Researcher: The target is the phosphocarrier protein HPr from Bacillota, with this sequence: MVSASTVIKNPSGLHLRPAGILCKEALLYKSKVSFKIRTTTANAKSVLSVLGACVKSGDEITFVCEGPDEKEALAAMVKIVEDGLGE

The starting design is a 67-residue minibinder: GPKEANAIFLEIVAKFAGRPRLIKRVLRASLAGGSDKDPPGRALTKLVAKLSKATQRALLDILEAQD

Co-folded model of the target and the binder:
């Protein structure tokens, strides 16, 4: 199990298209991919769960990855957030 | 199942993320049983119809809360 925190920088936060980009990346990995914000844990492989977390620009989230490719999954998730989720 | 619903959500997002009002309108129509007469969102209507009514309601509620 590995985790890392990152700040959402893109203007839309994790709304519609950024949520889709995040989810599509998470689905590339065998590991469980989740993130925490405040008291909420969201499943990064479920677009509905990601949208329901209501993450805004400027929010800090903590990815948690657990499985055979957990380190690769974590690095990828942090990278796509740092890259701006298509914005 | 949940995997099928998520694939449908990803397709909706990929094709219609720029049209959130259309997504909400089609969901409202589908939940009201009126999906047969929505020409501007015909492809979207077909995708939404693949979701259970419970899933359609959940998505609509989330989208309305964010606006």
């Amino acid at each position: 199990m590995v985790s890392a925190s990152t700040v959402i920088k893109n203007p839309s936060g994790l709304h519609l298209r950024p949520a889709g980009i995040l989810c599509k990346e998470a689905l590339l990995y065998k590991s469980k991919v989740s993130f925490k914000i405040r008291t909420t844990t969201a499943n990064a492989k479920s677009v509905l769960s990601v949208l329901g977390a209501c993450v805004k620009s400027g929010d800090e989230i903590t990815f948690v990855c657990e499985g055979p490719d957990e380190k690769e999954a974590l690095a990828a998730m942090v990278k796509i957030v740092e890259d701006g989720l298509g914005e | 199942g949940p995997k099928e619903a998520n694939a449908i959500f990803l397709e909706i997002v990929a094709k219609f993320a720029g049209r959130p009002r259309l997504i909400k309108r089609v969901l409202r129509a589908s939940l009201a049983g009126g999906s047969d007469k929505d020409p501007p969102g015909r492809a979207l209507t077909k995708l939404v119809a693949k979701l259970s009514k419970a899933t359609q309601r959940a998505l609509l509620d989330i989208l309305e809360a964010q606006d």

How does it sit on HPr?

Modeller: The structures and every shift in binding are computed predictions, unconfirmed by measurement. On the binder's first helix, Asn6 hydrogen-bonds to the backbone of HPr's Lys45 and Val47, and Leu10 lies against HPr's Gly20, Cys23, Lys24 and Val47. Binder residues Phe9 and Val13 meet target Leu48 and Leu16, respectively, while Ala17, in the following loop, rests on target Leu16 and Arg17.

On the binder's fourth helix, Leu59 touches target Leu48, Ile62 covers target Leu48, Leu51 and Gly52, and Leu63 meets target Leu16. Binder Gln66 hydrogen-bonds to HPr's His15 and the backbone of its Leu51.

Researcher: Does binding get worse or better with valine in place of the binder's Ala17?

Modeller: Worse, the prediction says. Alanine fits against target Leu16 and Arg17, whereas the valine variant cannot be placed reliably on HPr. The loop may lie too close to the target for a larger side chain.

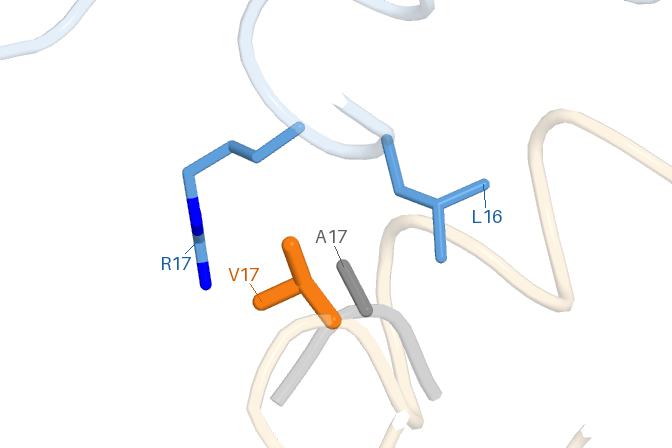
Valine (orange) in place of the binder's Ala17 (gray), with target Leu16 and Arg17 in blue. These views use one predicted model apiece and draw its polar contacts as dashes; a bond that most other predictions lack is treated as absent in the text.

Researcher: Summarise the consequence of histidine in place of the binder's Asn6.

Modeller: Reduced binding is predicted. Asparagine's compact amide bonds to the backbone of target Lys45 and Val47, and with histidine no dependable arrangement emerges. A ring probably cannot reproduce that geometry.

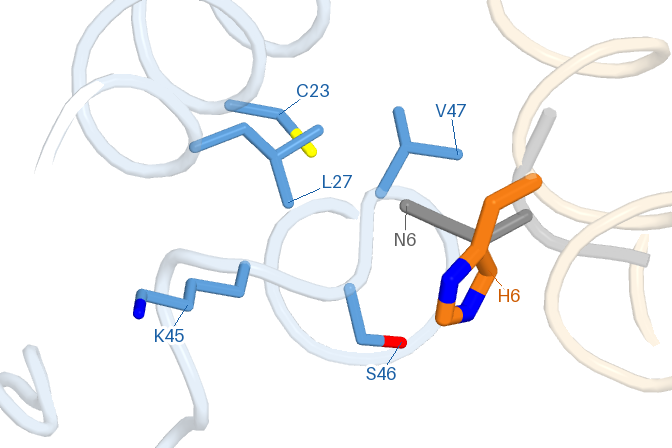
Histidine in place of binder Asn6, with target Lys45, Ser46 and Val47.

Researcher: How does serine in place of the same Asn6 affect the favourability of binding?

Modeller: It is computed to go down, and the binder's placement becomes uncertain. Serine can form hydrogen bonds, but may be too short to reach the target backbone as asparagine does.

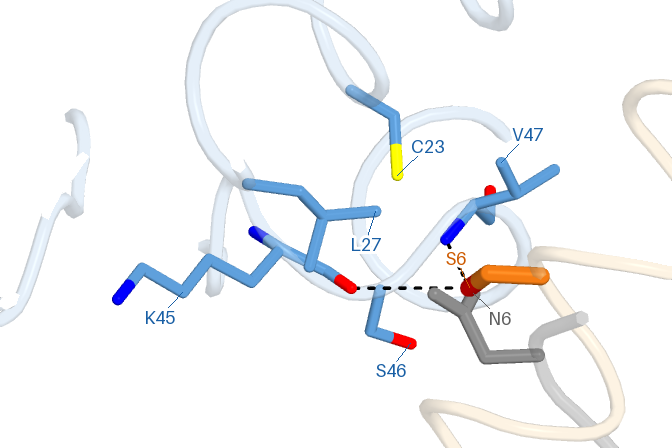
Serine in place of binder Asn6, with target Lys45, Ser46 and Val47.

Researcher: Tighter or looser with lysine in place of the binder's Arg21?

Modeller: Neither, really, as modelled. At this second-helix position neither residue keeps a lasting contact with HPr, and the positive charge is preserved. The starting design remains the running best.

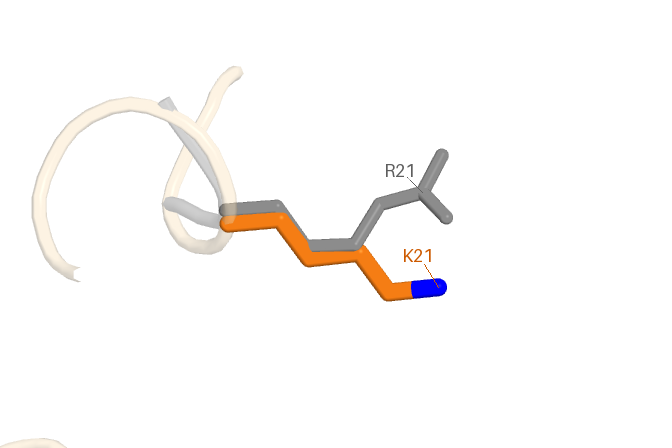
Lysine in place of binder Arg21, with no target residue near enough to show.

Researcher: What does tyrosine in place of the binder's Asn6 do to affinity?

Modeller: It reduces the predicted affinity, leaving no convincing bound structure. The amide that bonds to target Lys45 and Val47 is gone, and a bulky aromatic ring seems a poor substitute so near the backbone.

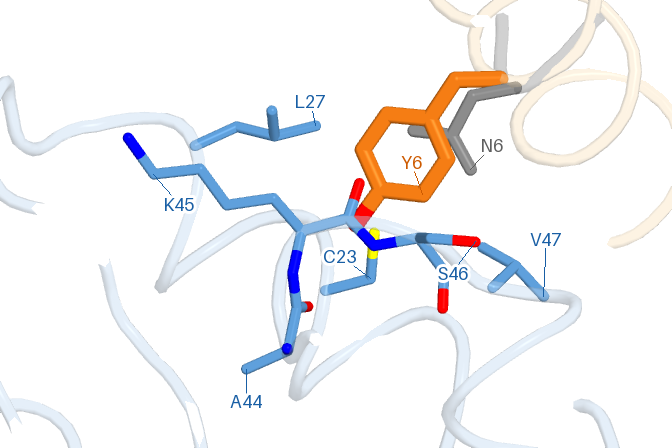
Tyrosine in place of binder Asn6, overlaid on the earlier pose, with target Ala44, Lys45, Ser46 and Val47.

Researcher: Does tyrosine in place of the binder's Leu63 improve binding?

Modeller: No, it is expected to bind worse. Leucine makes a hydrophobic contact with target Leu16, which may not suit a longer, hydroxyl-tipped side chain. The variant's position is too uncertain to show that directly.

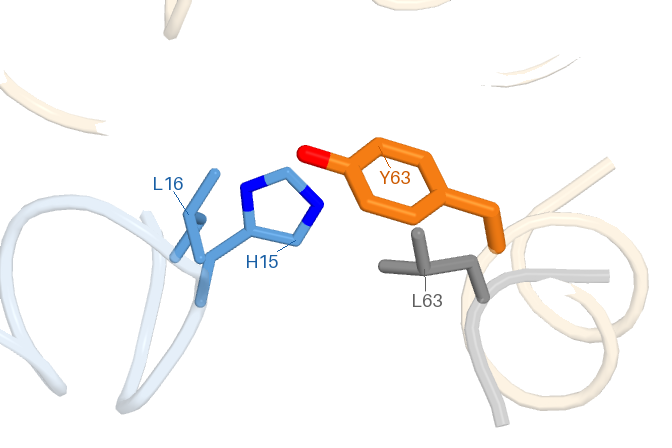
Tyrosine in place of binder Leu63, with target His15 and Leu16.

Researcher: Is binding worse or better with asparagine in place of the binder's Phe9?

Modeller: Most likely neither, by prediction. Phenylalanine lies against target Leu48, while asparagine finds no stable partner and the binder settles on HPr differently. Because the arrangement shifts, this step says little about how asparagine would suit the original interface, and the change is not kept.

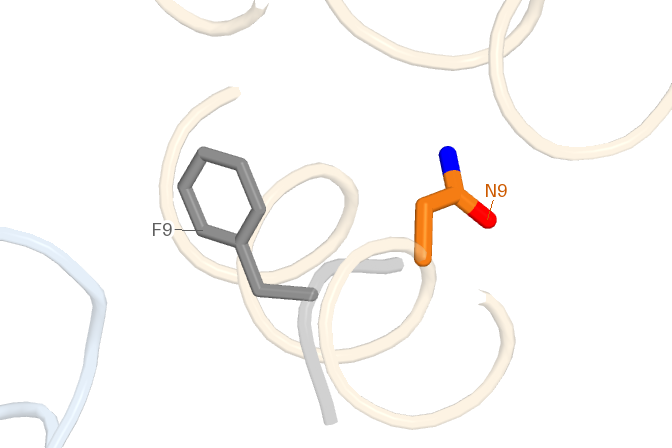
Asparagine in place of binder Phe9, with the old binder overlaid on the new pose and no target residue near enough to show.

Researcher: Sum up the effect of methionine in place of the binder's Ala17.

Modeller: Weaker binding is predicted. Alanine's contacts with target Leu16 and Arg17 give way to a complex with no trustworthy fit. Flexible methionine fares poorly, as branched valine does, which suggests that space beside this loop is the limit.

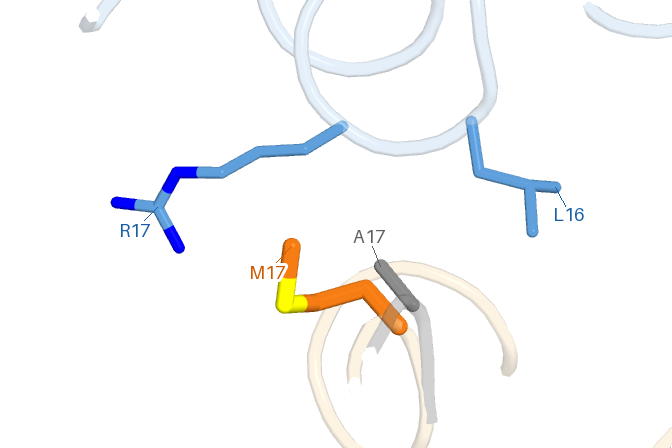
Methionine in place of binder Ala17, with target Leu16 and Arg17.

Researcher: How is the favourability of binding affected by glutamate in place of the binder's Leu10?

Modeller: It is computed to stay about the same. Leucine covers target Gly20, Cys23, Lys24 and Val47. With glutamate the binder sits differently, and the new side chain touches target Cys54 and forms a salt bridge with target Lys56. That pairing of charges may make up for the lost hydrophobic contact, but it brings no clear advantage, so leucine stays.

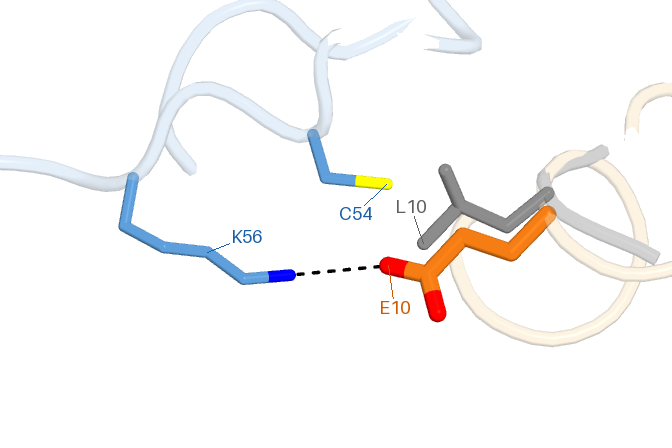
Glutamate in place of binder Leu10, with the old binder overlaid on the new pose, beside target Cys54 and Lys56.

Researcher: Tighter or looser with phenylalanine in place of the binder's Leu59?

Modeller: Far tighter, as modelled. From the fourth helix, leucine reaches only target Leu48, whereas phenylalanine reaches target Leu16, Leu48 and Leu51. These leucines form a hydrophobic patch, and the broad, nonpolar ring probably fills the space over it more completely and shields it from water. This variant becomes the running best.

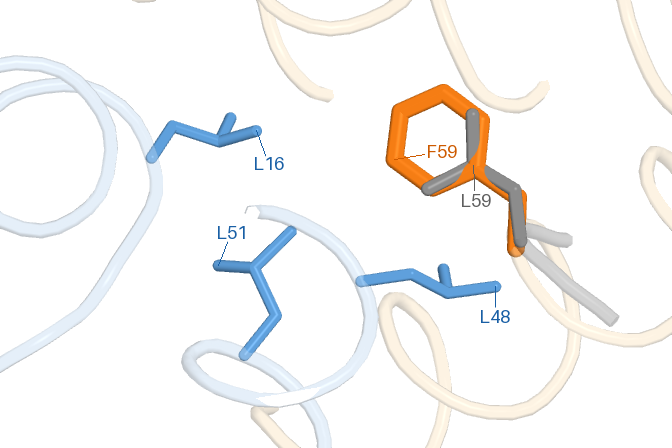
Phenylalanine in place of binder Leu59, with target Leu16, Leu48 and Leu51.

Researcher: On that design, what does arginine in place of the binder's Ala58 do to affinity?

Modeller: It raises the predicted affinity. Alanine, also on the fourth helix, only grazes target Leu48, while arginine lies against it. Arginine has a long hydrocarbon stem beneath its charged tip, and since no salt bridge appears, the benefit plausibly comes from that reach. Binder Gln66 loses its bond to the backbone of target Leu51, but Arg58 joins Phe59 in the running best.

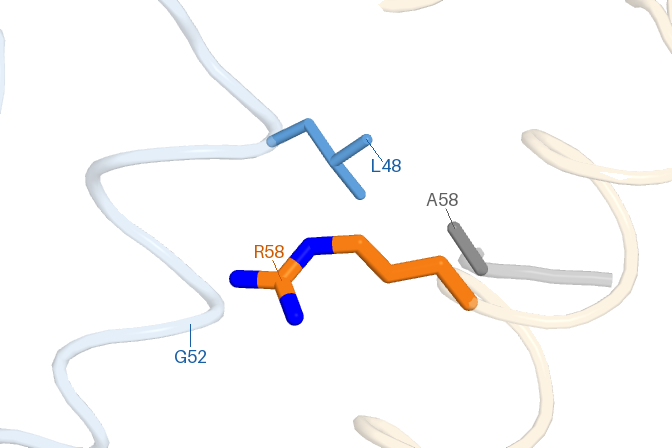
Arginine in place of binder Ala58, with target Leu48 and Gly52.

Researcher: Does tyrosine in place of the binder's Thr55 make it bind better?

Modeller: No, binding is expected to stay about the same. At this fourth-helix position, threonine just brushes target Leu48 and tyrosine makes fuller contact with it. Binder Gln66 also regains its bond to the backbone of target Leu51. The contacts do not explain why these additions bring no gain, and the change is not carried forward.

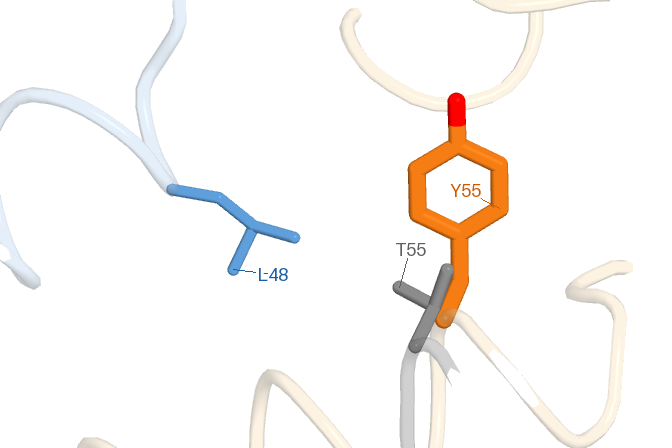
Tyrosine in place of binder Thr55, with target Leu48.

Researcher: Does binding get worse or better with serine in place of the binder's Phe59?

Modeller: Worse, according to the prediction. The ring spans target Leu16, Leu48 and Leu51, but serine hardly reaches even Leu48. Binder Ile23 also loses touch with target Leu16, and binder Arg58 with target Leu48. A small polar side chain presumably leaves the hydrophobic patch poorly covered, which fits phenylalanine's advantage over leucine here.

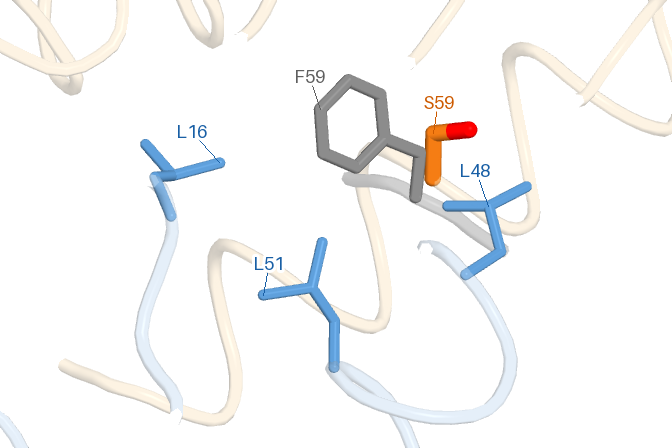
Serine in place of binder Phe59, with target Leu16, Leu48 and Leu51.

Researcher: Summarise the consequence of tyrosine in place of the binder's Leu63, now alongside Arg58 and Phe59.

Modeller: Greatly reduced binding is predicted. Leucine rests on target Leu16, while tyrosine lies against target His15 instead. Binder Ile23 loses its contact with Leu16 too, though binder Val13 gains one with target Gly20. Tyrosine does poorly in both backgrounds, which suggests that this position needs to keep a nonpolar side chain on Leu16.

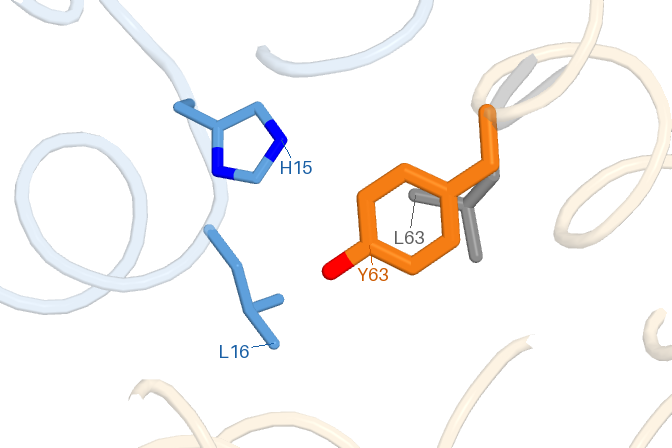
Tyrosine in place of binder Leu63, with target His15 and Leu16.

Researcher: In the running best, how does histidine in place of the binder's Asn6 affect the favourability of binding?

Modeller: It is computed to fall steeply. Histidine keeps the hydrogen bond to the backbone of target Lys45 and presses against Lys45 and Ser46, but the bond to target Val47 is gone. Binder Ile23 also parts from target Leu16. Asparagine's amide can donate and accept hydrogen bonds at once, and its spacing seems to match this backbone in a way that histidine, serine and tyrosine do not.

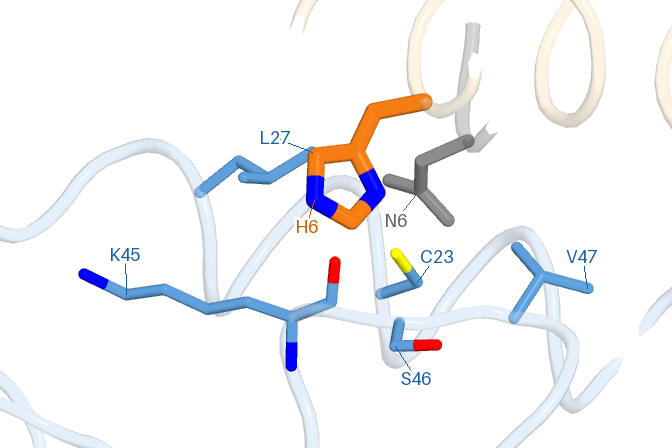
Histidine in place of binder Asn6, with target Lys45, Ser46 and Val47.

Researcher: Tighter or looser with tryptophan in place of the binder's Pro20?

Modeller: Much looser, as modelled. Proline, on the second helix, only skims target Leu16. Tryptophan sits against it, but binder Ala17 and Phe59 both lose their contacts with that leucine, while binder Gln66 recovers its bond to the backbone of target Leu51. The large ring may crowd out its neighbours, and removing proline could also alter the binder's local shape.

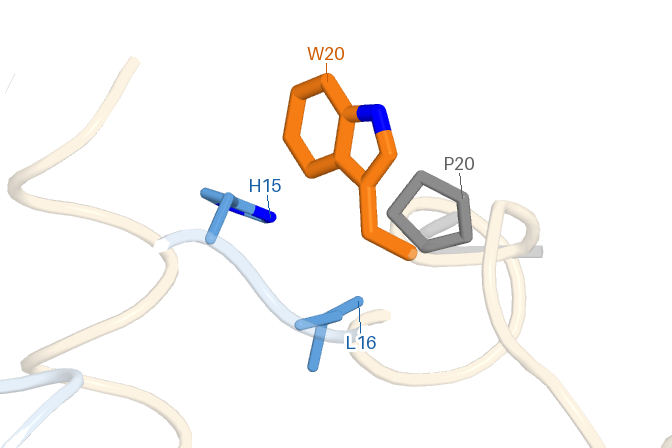
Tryptophan in place of binder Pro20, with target His15 and Leu16.

Researcher: What does alanine in place of the binder's Phe9 do to affinity?

Modeller: It raises the predicted affinity. In the running best, Phe9 lies against target Val47 and Leu48, which alanine scarcely reaches. Binder Gln66 regains its bond to the backbone of target Leu51, but binder Ile23 loses target Leu16, and binder Phe59 loses target Leu16 and Leu51. The contacts alone do not explain the gain, though removing a bulky ring may ease crowding around Leu48. Ala9 is carried forward with Arg58 and Phe59.

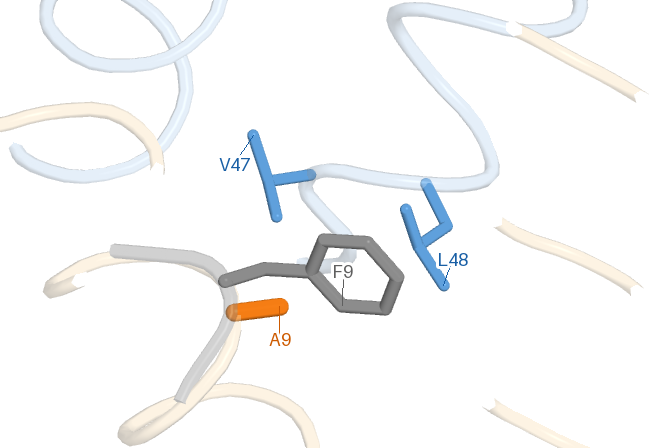
Alanine in place of binder Phe9, with target Val47 and Leu48.

Researcher: Does glutamate in place of the binder's Arg58 improve binding?

Modeller: No, it is expected to bind far worse. Arginine lies against target Leu48, whereas with glutamate the binder adopts a different arrangement in which that side chain touches target Arg17. A shorter, negatively charged residue probably covers the leucine poorly and may be drawn toward the target's arginine. The change is not kept.

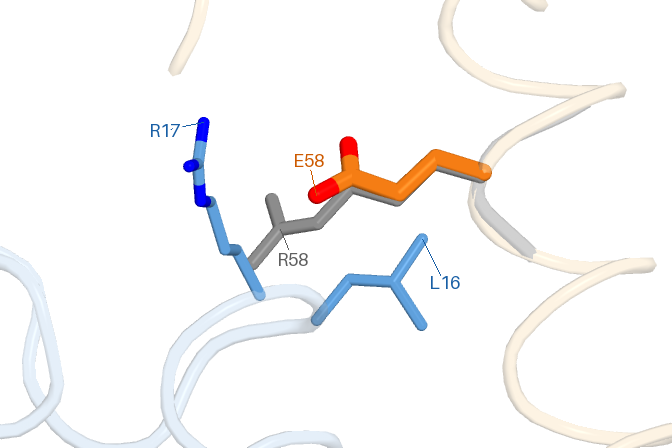
Glutamate in place of binder Arg58, with the old binder overlaid on the new pose, beside target Leu16 and Arg17.

Researcher: Which design ranks best overall?

Modeller: The one with alanine in place of Phe9, arginine in place of Ala58 and phenylalanine in place of Leu59. It is predicted to bind far better than the starting design, and its interface is modelled with confidence.

Its sequence is: GPKEANAIALEIVAKFAGRPRLIKRVLRASLAGGSDKDPPGRALTKLVAKLSKATQRRFLDILEAQD

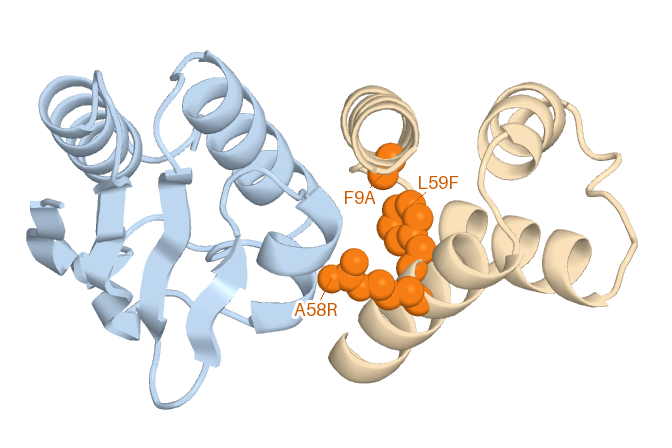
The whole final complex, with HPr in pale blue, the binder in pale orange and the side chains that differ from the start as orange spheres.

Researcher: What does HPr want from a binder?

Modeller: The predictions favour nonpolar cover over HPr's Leu16, Leu48 and Leu51, much of it from the binder's fourth helix. That means phenylalanine at position 59 rather than leucine or serine, arginine's long side chain at 58 rather than alanine or glutamate, and leucine at 63 rather than tyrosine. Binder Leu10, Val13 and Ile62 supply further hydrophobic contact, though no step tests the last two.

They also favour hydrogen bonds to the target's backbone, above all from asparagine at binder position 6 to Lys45 and Val47. Binder Gln66 adds one to target Leu51, but that bond comes and goes without tracking the outcome.

Elsewhere, small side chains are favoured: alanine at binder position 17, and at 9 once Arg58 and Phe59 are present. The predictions argue against replacing Asn6, adding bulk at 17 or putting tryptophan at 20, where a new contact comes at the cost of those its neighbours already make.